# Redesigning a minibinder around a tryptophan on a YceI family protein

The landmark of this site is a tryptophan. It ends a short run of bulky, nonpolar loop residues on a YceI family protein from Leptospira idonii, and a three-helix minibinder of 63 residues was modelled against it. Everything reported here, structures and outcomes alike, was computed with a model, not measured.

Target sequence: MSKRRSRMIHWIRFISLSFFSMSFVFSLSASEVLQKEISFFVDHPATDVVGICGDITHSPIQIKSTLKGYVLTKPFSVEVPLSQIKSGDNGRDDHIRQILGAPEISSVEATIDSVTLSGTGYSAQGKLKIKGVVKEFQAALSVTPQDKDVIQVQGKTTVLFSDYSLENPSLLFWKAKDQIEVRFLFLIRAK

Starting binder sequence: MSEADKEFDELLKELLSLNKKEKKEALTQAQERFRKKYGDDPELAAALDELFYKAFWIFGVSG

Predicted starting complex, target first:
């Protein structure tokens, strides 16, 4: 009886140390995000409309530096809260939320499934959920090394008002394009 | 193109050269003017009020 109890206690302590060690190593695998911002641009003949959100949330991002370049090792998700999108006018901010499906919808959501290197540039592939509609997207990325192991990731993609059944802000004879240019900036410490 | 549509289009052109405070004042005054001129046609008046609502937020002068 005593030998079995002693082995069980040792085995439990060993398992606990292994879990702690694996948790510690896994925690060190996530890349630190130093800066994040998503914005959109609508070309309107009356005035340019620009919305910005810096209060985005995301799952852990893992970027490795390799001899061939930077690699995204796991998919991640992004959430853009509608309440934190700012355009420079409170009434316009309210209307943007309504266009995007508020109050039933509270966020724009994305998954980044892969990042590929094609020719001289990087490209992200994923899915974008706007107003309950899910569509695949591709974004061109500009990856620029900064100090130490920090990289700047800038990207853009185009979405269409019509693809997501979004109200187009055309005004009488003054037509906004169907295009929304989505831009983003991340500063990330690669590993 | 109706007379009201032409007048609204000319208003939008005028707004391009105005600052934010001036845009808001011009839109507010113009909306009152359009209500007086076209108010006896309920469908046209409602359509024009919708155009003014859109103009206020497109130009970023709604609040």
């Amino acid at each position: 009886m005593s030998k079995r109890r002693s082995r069980m206690i040792h085995w439990i302590r060993f398992i606990s140390l292994s879990f702690f060690s694996m948790s510690f190593v896994f925690s060190l695998s996530a890349s630190e995000v130093l800066q994040k911002e998503i914005s959109f641009f609508v070309d309107h003949p009356a005035t340019d409309v620009v919305g910005i959100c810096g209060d985005i949330t995301h799952s852990p991002i893992q970027i490795k530096s390799t001899l061939k370049g930077y690699v995204l090792t796991k998919p991640f998700s992004v959430e853009v809260p509608l309440s934190q999108i700012k355009s420079g006018d409170n009434g316009r901010d309210d209307h943007i939320r309504q266009i995007l499906g508020a109050p039933e919808i509270s966020s724009v959501e994305a998954t980044i499934d892969s990042v590929t290197l094609s020719g001289t540039g990087y490209s992200a592939q994923g899915k974008l959920k706007i107003k309950g509609v899910v569509k695949e997207f591709q974004a061109a990325l500009s990856v620029t090394p900064q100090d130490k192991d920090v990289i700047q990731v800038q990207g853009k993609t185009t979405v269409l008002f019509s693809d997501y059944s979004l109200e187009n802000p055309s005004l009488l004879f003054w037509k906004a394009k169907d295009q929304i240019e989505v831009r983003f900036l991340f500063l990330i410490r690669a590993k | 193109m109706s007379e009201a549509d032409k007048e609204f289009d000319e208003l939008l052109k005028e707004l391009l050269s105005l600052n934010k405070k001036e845009k808001k004042e011009a839109l507010t005054q113009a909306q009152e003017r359009f209500r007086k001129k076209y108010g006896d046609d309920p469908e046209l008046a409602a359509a024009l009020d919708e155009l003014f609502y859109k103009a206020f937020w497109i130009f970023g002068v709604s609040g």

The tryptophan is the target's Trp174, and its neighbours are Leu171, Leu172 and Phe173. In the starting model, the binder's helix 1 lay along this stretch. Helix 3 ran between Leu171 and a target helix carrying Arg92 and His95, and the binder's C-terminal tail reached the target's Asp89. Each design below changed the best one so far, called the working design.

## p.Asp5Leu

Asp5 sits near the start of helix 1, where it touched the target's Leu172 and Phe173. This mutation replaced its negative charge with a nonpolar side chain. One would expect the p.Asp5Leu design to bind the target about as tightly as the working design, which stayed unchanged. Leu5 kept Leu172 but lost Phe173, so any benefit from a greasier side chain may have been offset by the smaller contact.

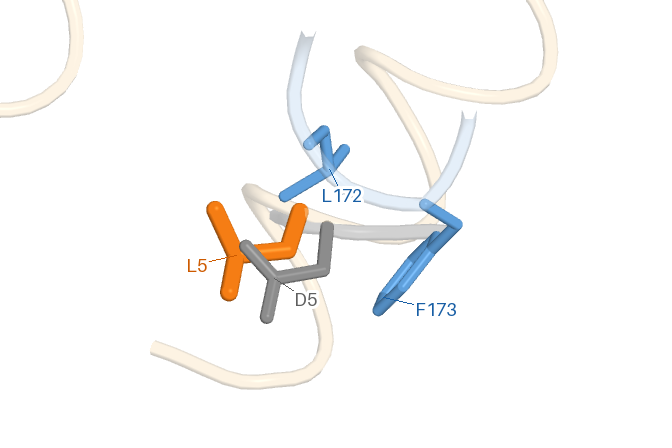
Close-up of p.Asp5Leu beside the target's Leu172 and Phe173, with the old side chain in gray, the new one in orange and target residues in blue. Dashes in these pictures mark polar contacts in a single prediction; the discussion ignores those that don't recur across predictions.

## p.Lys6Glu

Next door on helix 1, Lys6 had no lasting contact with the target. The mutation reversed its charge. Swapping in p.Lys6Glu was predicted to leave a binder about equally good, and it was not carried forward. Glu6 found no lasting contact either, which probably explains why even a charge reversal mattered so little.

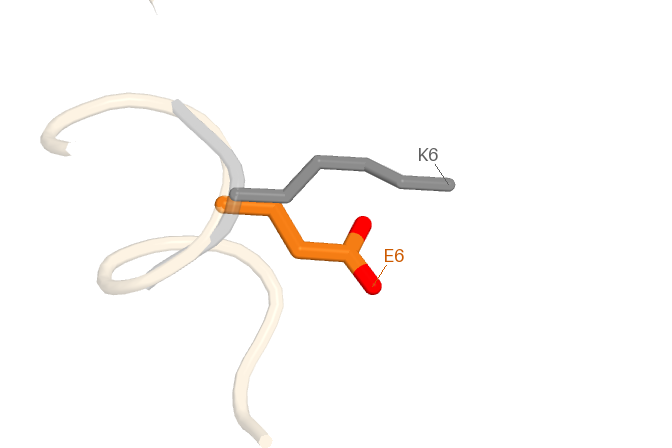
Close-up of p.Lys6Glu, with no target residue near enough to be drawn.

## p.Leu16Glu with p.Ala55Glu

Leu16, on helix 1, rested against the target's Ala46 and Trp174. Ala55, on helix 3, only grazed Leu171. Both became glutamate. The pair was predicted to leave the binder's hold on the target far looser, so the working design stood. The model gave no reliable placement for either new side chain. A likely reason is that negative charges suit these nonpolar surroundings poorly, though the two mutations cannot be separated.

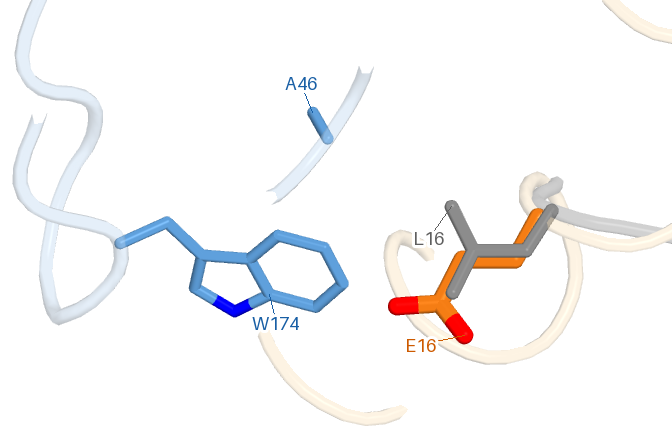
Close-up of p.Leu16Glu laid onto the earlier design's pose, near the target's Ala46 and Trp174.

## p.Leu16Ile, p.Lys54Asp and p.Ile58Val

Leu16 was changed again, this time to a similar nonpolar residue. On helix 3, Lys54 touched Leu171 and its side chain hydrogen-bonded to the backbone of Ser170; it became aspartate. Ile58 touched His44, Pro169 and Leu171, while its backbone hydrogen-bonded to Arg92; it became valine.

This triple design should bind the target more tightly than the working design, and it took its place. Ile16 kept Trp174 but not Ala46, Asp54 made only slight contact, and Val58 lost Pro169 while keeping the rest. Elsewhere, Ala55 and Phe59 now met Leu171, and the side chain of Ser62 gained a hydrogen bond to the backbone of Gly91. Those shifts may have helped, but the contacts don't show which mutation mattered.

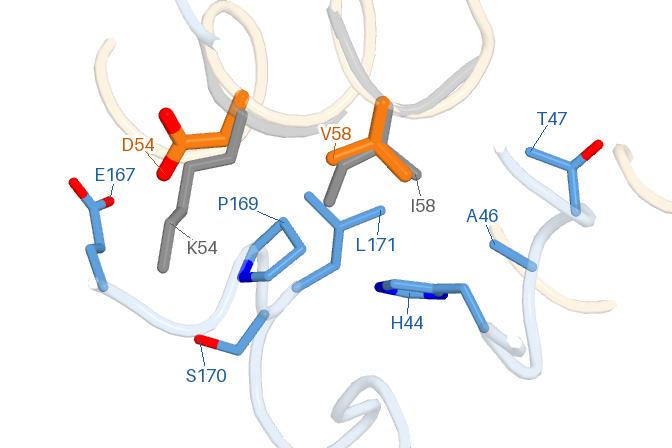
Close-up of p.Lys54Asp and p.Ile58Val near the target's His44, Ala46, Thr47, Glu167, Pro169, Ser170 and Leu171.

## p.Asp54Lys with p.Val58Ile

This design restored two starting residues while keeping Ile16. Asp54 had only slight contact with Ser170 and Leu171; Val58 touched His44 and Leu171, with its backbone bonded to Arg92. The predicted effect of the double reversal was weaker affinity for the target, so Asp54 and Val58 stayed.

On paper the contacts looked richer. Lys54 formed a salt bridge with the target's Glu167 and hydrogen bonds to the backbones of Asn168 and Ser170, and Ile58 regained Pro169. The new contacts of Ala55 and Phe59 with Leu171 disappeared, however, as did Ser62's bond to Gly91. The contact list alone doesn't explain the result.

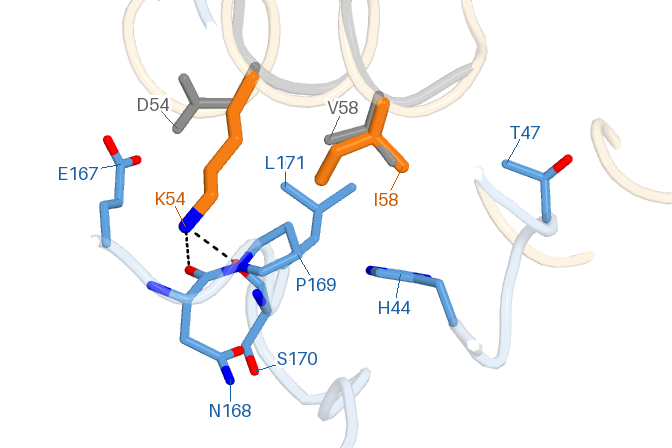
Close-up of p.Asp54Lys and p.Val58Ile near the target's His44, Thr47, Glu167, Asn168, Pro169, Ser170 and Leu171.

## p.Asp5Ser, p.Leu51Ala and p.Ser62Asp

Asp5 and Leu51, the latter on helix 3, both touched the target's Leu172. In the tail, Ser62 hydrogen-bonded to Asp89 through both backbone and side chain, and its side chain also reached the backbone of Gly91. Modelled against the target, the triple design showed a large predicted loss in affinity and was dropped. Ser5 and Ala51 made only faint contact. Asp62 kept the backbone bond to Asp89 and touched Gly91, but it also placed one negative charge near another, a plausible part of the problem.

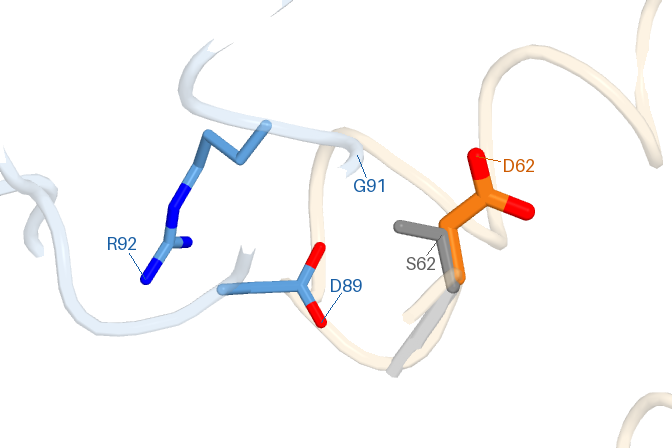
Close-up of p.Ser62Asp near the target's Asp89, Gly91 and Arg92.

## p.Met1Leu, p.Phe8Met and p.Val61Ala

Met1 touched the target's Phe173, Phe8 on helix 1 touched Leu172, and Val61 in the tail just brushed Asp89. All three were exchanged for other nonpolar residues. One would expect this design to bind the target more weakly than the working design, which was kept. Leu1 had a fainter hold on Phe173, while Met8 and Ala61 stayed much as before. Lys20 even gained a salt bridge with Asp89, so the contacts leave the loss largely unexplained.

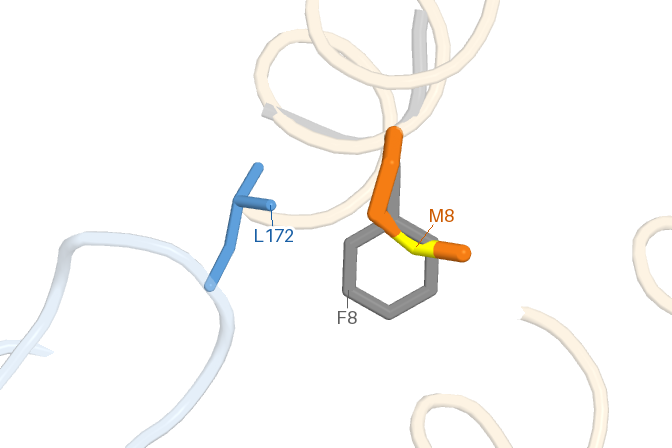
Close-up of p.Phe8Met beside the target's Leu172.

## p.Leu51Phe with p.Gly60Thr

Leu51 touched Leu172, and Gly60, at the start of the tail, lay lightly against Asp89 and Arg92. Both received larger side chains. Swapping in the pair was predicted to leave a far weaker binder, and neither was kept. The model could not settle either new residue at the interface. Added bulk may have been hard to accommodate, but the design doesn't show at which position.

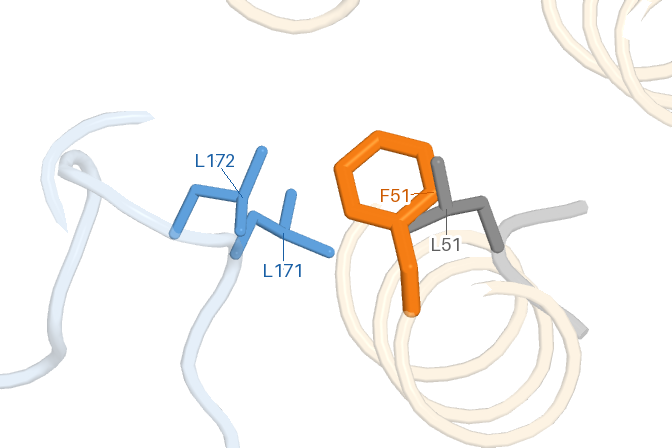
Close-up of p.Leu51Phe near the target's Leu171 and Leu172.

## p.Lys20Leu, p.Trp57Asp and p.Ser62His

Lys20, on helix 2, hydrogen-bonded through its side chain to the backbone of Gly88. Trp57, on helix 3, covered Arg92, His95 and Pro169, and Ser62 held Asp89 and Gly91. Together, the mutations were predicted to leave the binder's hold on the target far looser, so all were discarded. Leu20 had no lasting contact, Asp57 kept only His95, and His62 retained its backbone bond to Asp89. Losing tryptophan's broad aromatic surface probably hurt, though its share is unknown.

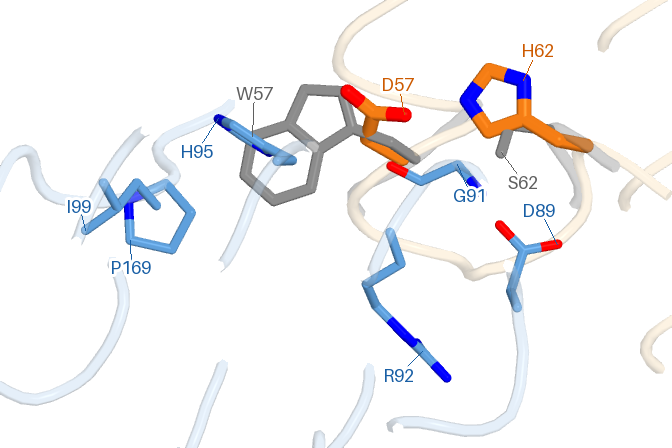
Close-up of p.Trp57Asp and p.Ser62His near the target's Asp89, Gly91, Arg92, His95, Ile99 and Pro169.

## p.Phe8Val

Phe8 came up again, now alone. Its aromatic ring touched Leu172, and valine offered a smaller nonpolar side chain. The p.Phe8Val design should bind the target about as well as the working design, which kept its phenylalanine. Val8 still met Leu172, suggesting that a modest nonpolar contact was enough here.

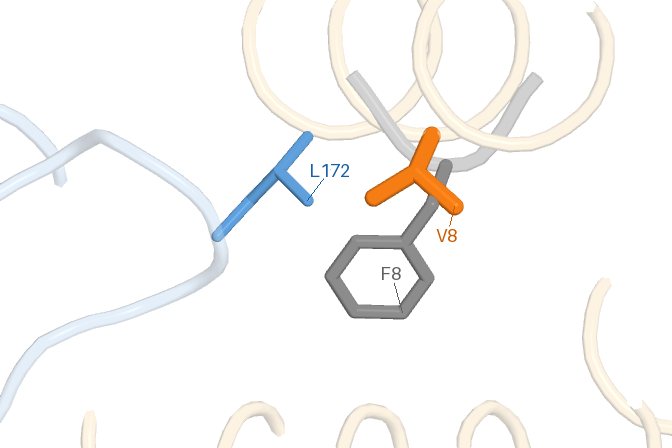
Close-up of p.Phe8Val beside the target's Leu172.

## p.Asp5Met with p.Gly60Tyr

Asp5 touched Leu172, while Gly60 made light contact with Asp89 and Arg92. One became a flexible nonpolar residue, the other a large aromatic. The predicted effect was severely weakened affinity for the target, and the working design stood. Neither new side chain had a dependable position in the model. Tyrosine's size at a former glycine is a reasonable suspect, but the pair was never separated.

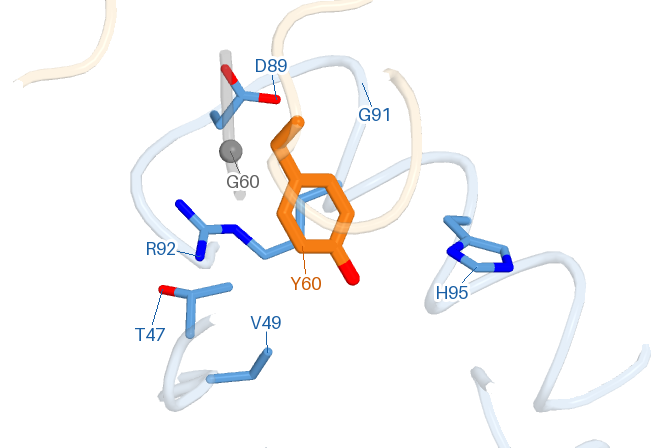
Close-up of p.Gly60Tyr near the target's Thr47, Val49, Asp89, Gly91, Arg92 and His95.

## p.Phe59Ala

Phe59, on helix 3, touched the target's Ala46, Thr47 and Leu171. Alanine removed its aromatic ring. The model predicted a loss in affinity for the target, so Phe59 stayed. Ala59 only skimmed Thr47 and Arg92, and a new hydrogen bond from Lys23 to Thr47 did not make up the difference. Lost nonpolar bulk is the likely cause.

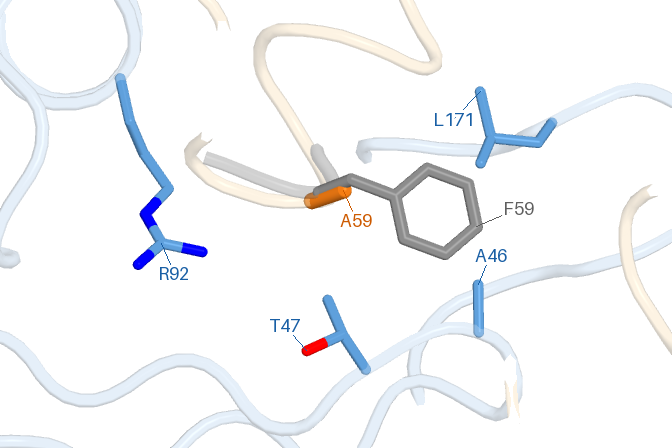
Close-up of p.Phe59Ala near the target's Ala46, Thr47, Arg92 and Leu171.

## p.Asp9Met

Asp9, on helix 1, held a hydrogen bond to the target's Trp174. Methionine could not keep that bond, but offered a long nonpolar side chain. One would expect the p.Asp9Met design to bind the target more tightly than its predecessor, and it became the working design. Met9 touched Leu172, Phe173 and Trp174. This nonpolar contact probably outweighed the lost bond, even though Lys20 also let go of Gly88.

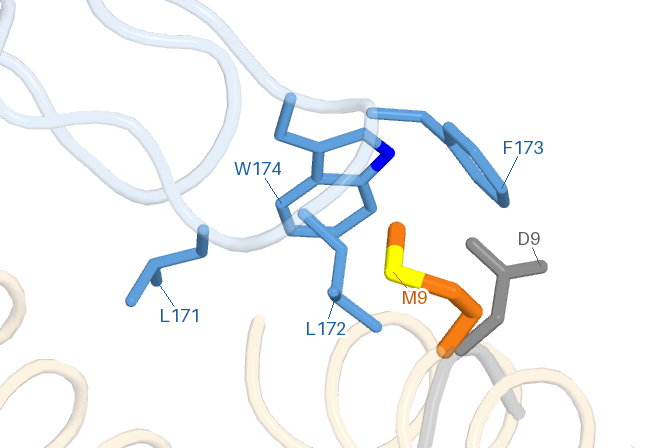
Close-up of p.Asp9Met among the target's Leu171, Leu172, Phe173 and Trp174.

## p.Ile16Lys with p.Gly63Asn

Ile16 touched Trp174, and Gly63, the last residue, made a backbone hydrogen bond to Asp89. Swapping in lysine and asparagine was predicted to leave a binder of about equal strength, so neither was adopted. Lys16 still lay against Trp174 and added a hydrogen bond to the backbone of Pro45, while Asn63 kept its backbone bond. Lysine's long carbon chain may have let it stand in for isoleucine.

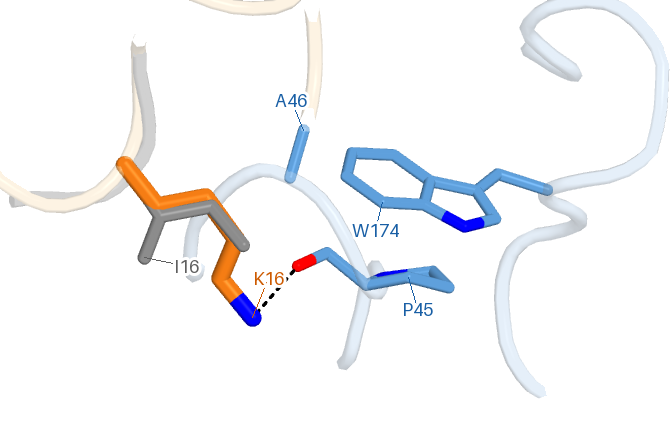
Close-up of p.Ile16Lys near the target's Pro45, Ala46 and Trp174.

## p.Leu12Ala, p.Phe59Leu and p.Ser62Tyr

Leu12, on helix 1, touched Leu171 and Trp174. Phe59 now touched only Ala46, and Ser62 still bonded to Asp89 and Gly91. The three mutations together were predicted to leave the binder's grip far looser, and the working design remained. None of the new side chains could be placed with confidence. Less nonpolar bulk at position 12 may have contributed, but no single change can be blamed.

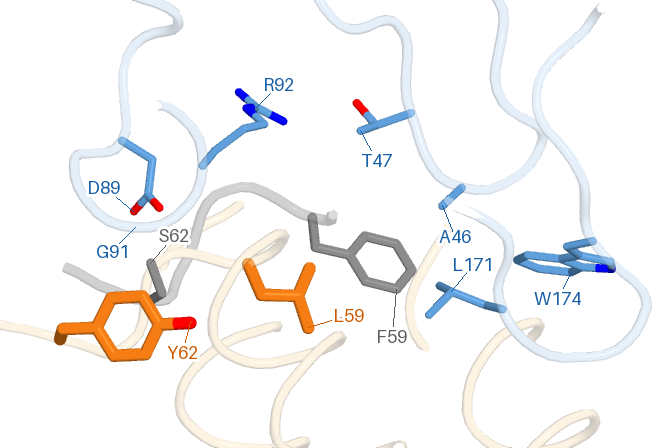
Close-up of p.Phe59Leu and p.Ser62Tyr laid onto the earlier design's pose, near the target's Ala46, Thr47, Asp89, Gly91, Arg92, Leu171 and Trp174.

## p.Val58Lys

Val58 touched His44 and Leu171, and its backbone bonded to Arg92. Here it alone became lysine. The p.Val58Lys design should bind the target far less tightly than the working design, so valine stayed. The model offered no trustworthy position for Lys58. A long, charged side chain was probably a poor match for a spot that had held a compact nonpolar one.

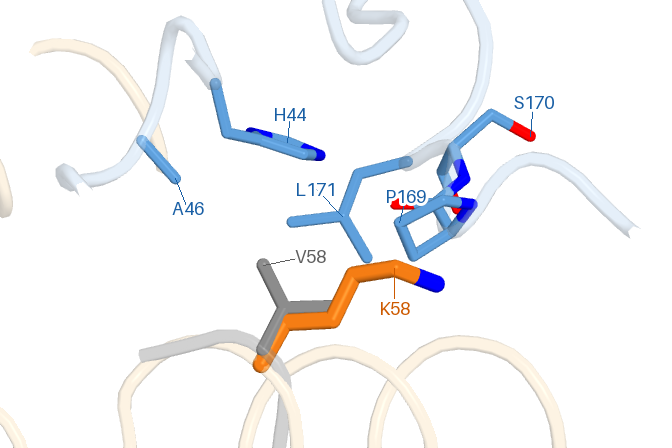
Close-up of p.Val58Lys laid onto the earlier design's pose, near the target's His44, Ala46, Pro169, Ser170 and Leu171.

## p.Asp5Glu with p.Leu11Phe

Asp5 touched Leu172, whereas Leu11, also on helix 1, had no lasting target contact. The first mutation kept the negative charge on a longer side chain; the second introduced an aromatic ring. The pair was predicted to improve affinity for the target, and both were carried forward. Glu5 still touched Leu172 and Phe11 stayed off the target. Lys20 regained its bond to Gly88, while Phe8 lost Leu172. These contacts don't clearly account for the gain.

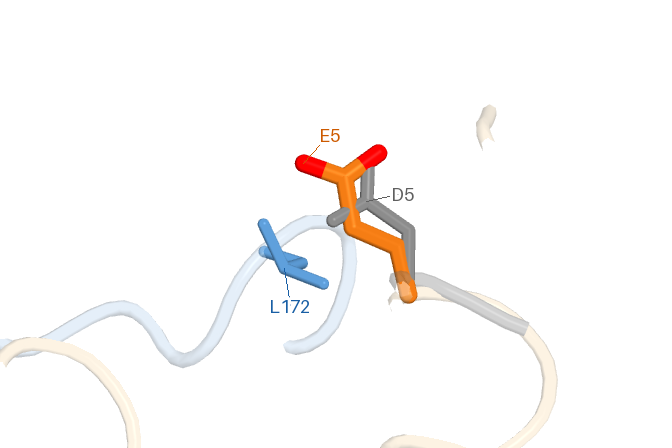
Close-up of p.Asp5Glu beside the target's Leu172.

## The final design

That last design was the best overall, with predicted binding far stronger than the starting design's. It carried p.Asp5Glu, p.Asp9Met, p.Leu11Phe, p.Leu16Ile, p.Lys54Asp and p.Ile58Val.

Final binder sequence: MSEAEKEFMEFLKELISLNKKEKKEALTQAQERFRKKYGDDPELAAALDELFYDAFWVFGVSG

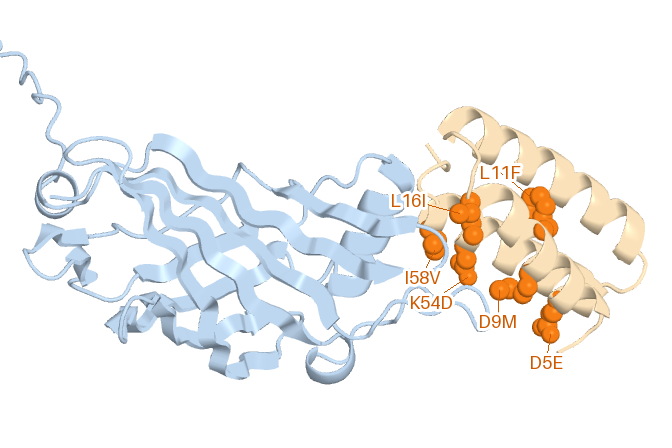
The whole final complex, with the target in pale blue, the binder in pale orange and the side chains that differ from the start as orange spheres.

## What this target wants from a binder

The predictions favor a nonpolar face on helix 1 against Leu171 to Trp174. Position 9 gives the clearest lesson, since methionine alone improved on aspartate. Leu12 belongs to the same face, although its replacement was tested only in company. Position 16 accepted isoleucine or lysine within designs that held up, but glutamate appeared only in one that failed badly. Positions 5 and 8 were more forgiving when changed alone.

On helix 3, the predictions favor a compact nonpolar residue at 58, where lysine alone was very costly, and an aromatic at 59, where alanine alone cost affinity. Trp57 and Leu51 are best kept, with less certainty, because their replacements always came with other mutations.

In the tail, the predictions favor Ser62 for its bonds to Asp89 and Gly91, and a small Gly60. Every design that altered either one fared far worse, though never through that change alone. The things to avoid are charge at position 58, lost bulk at 59 and, more tentatively, acidic side chains beside Asp89 or Trp174.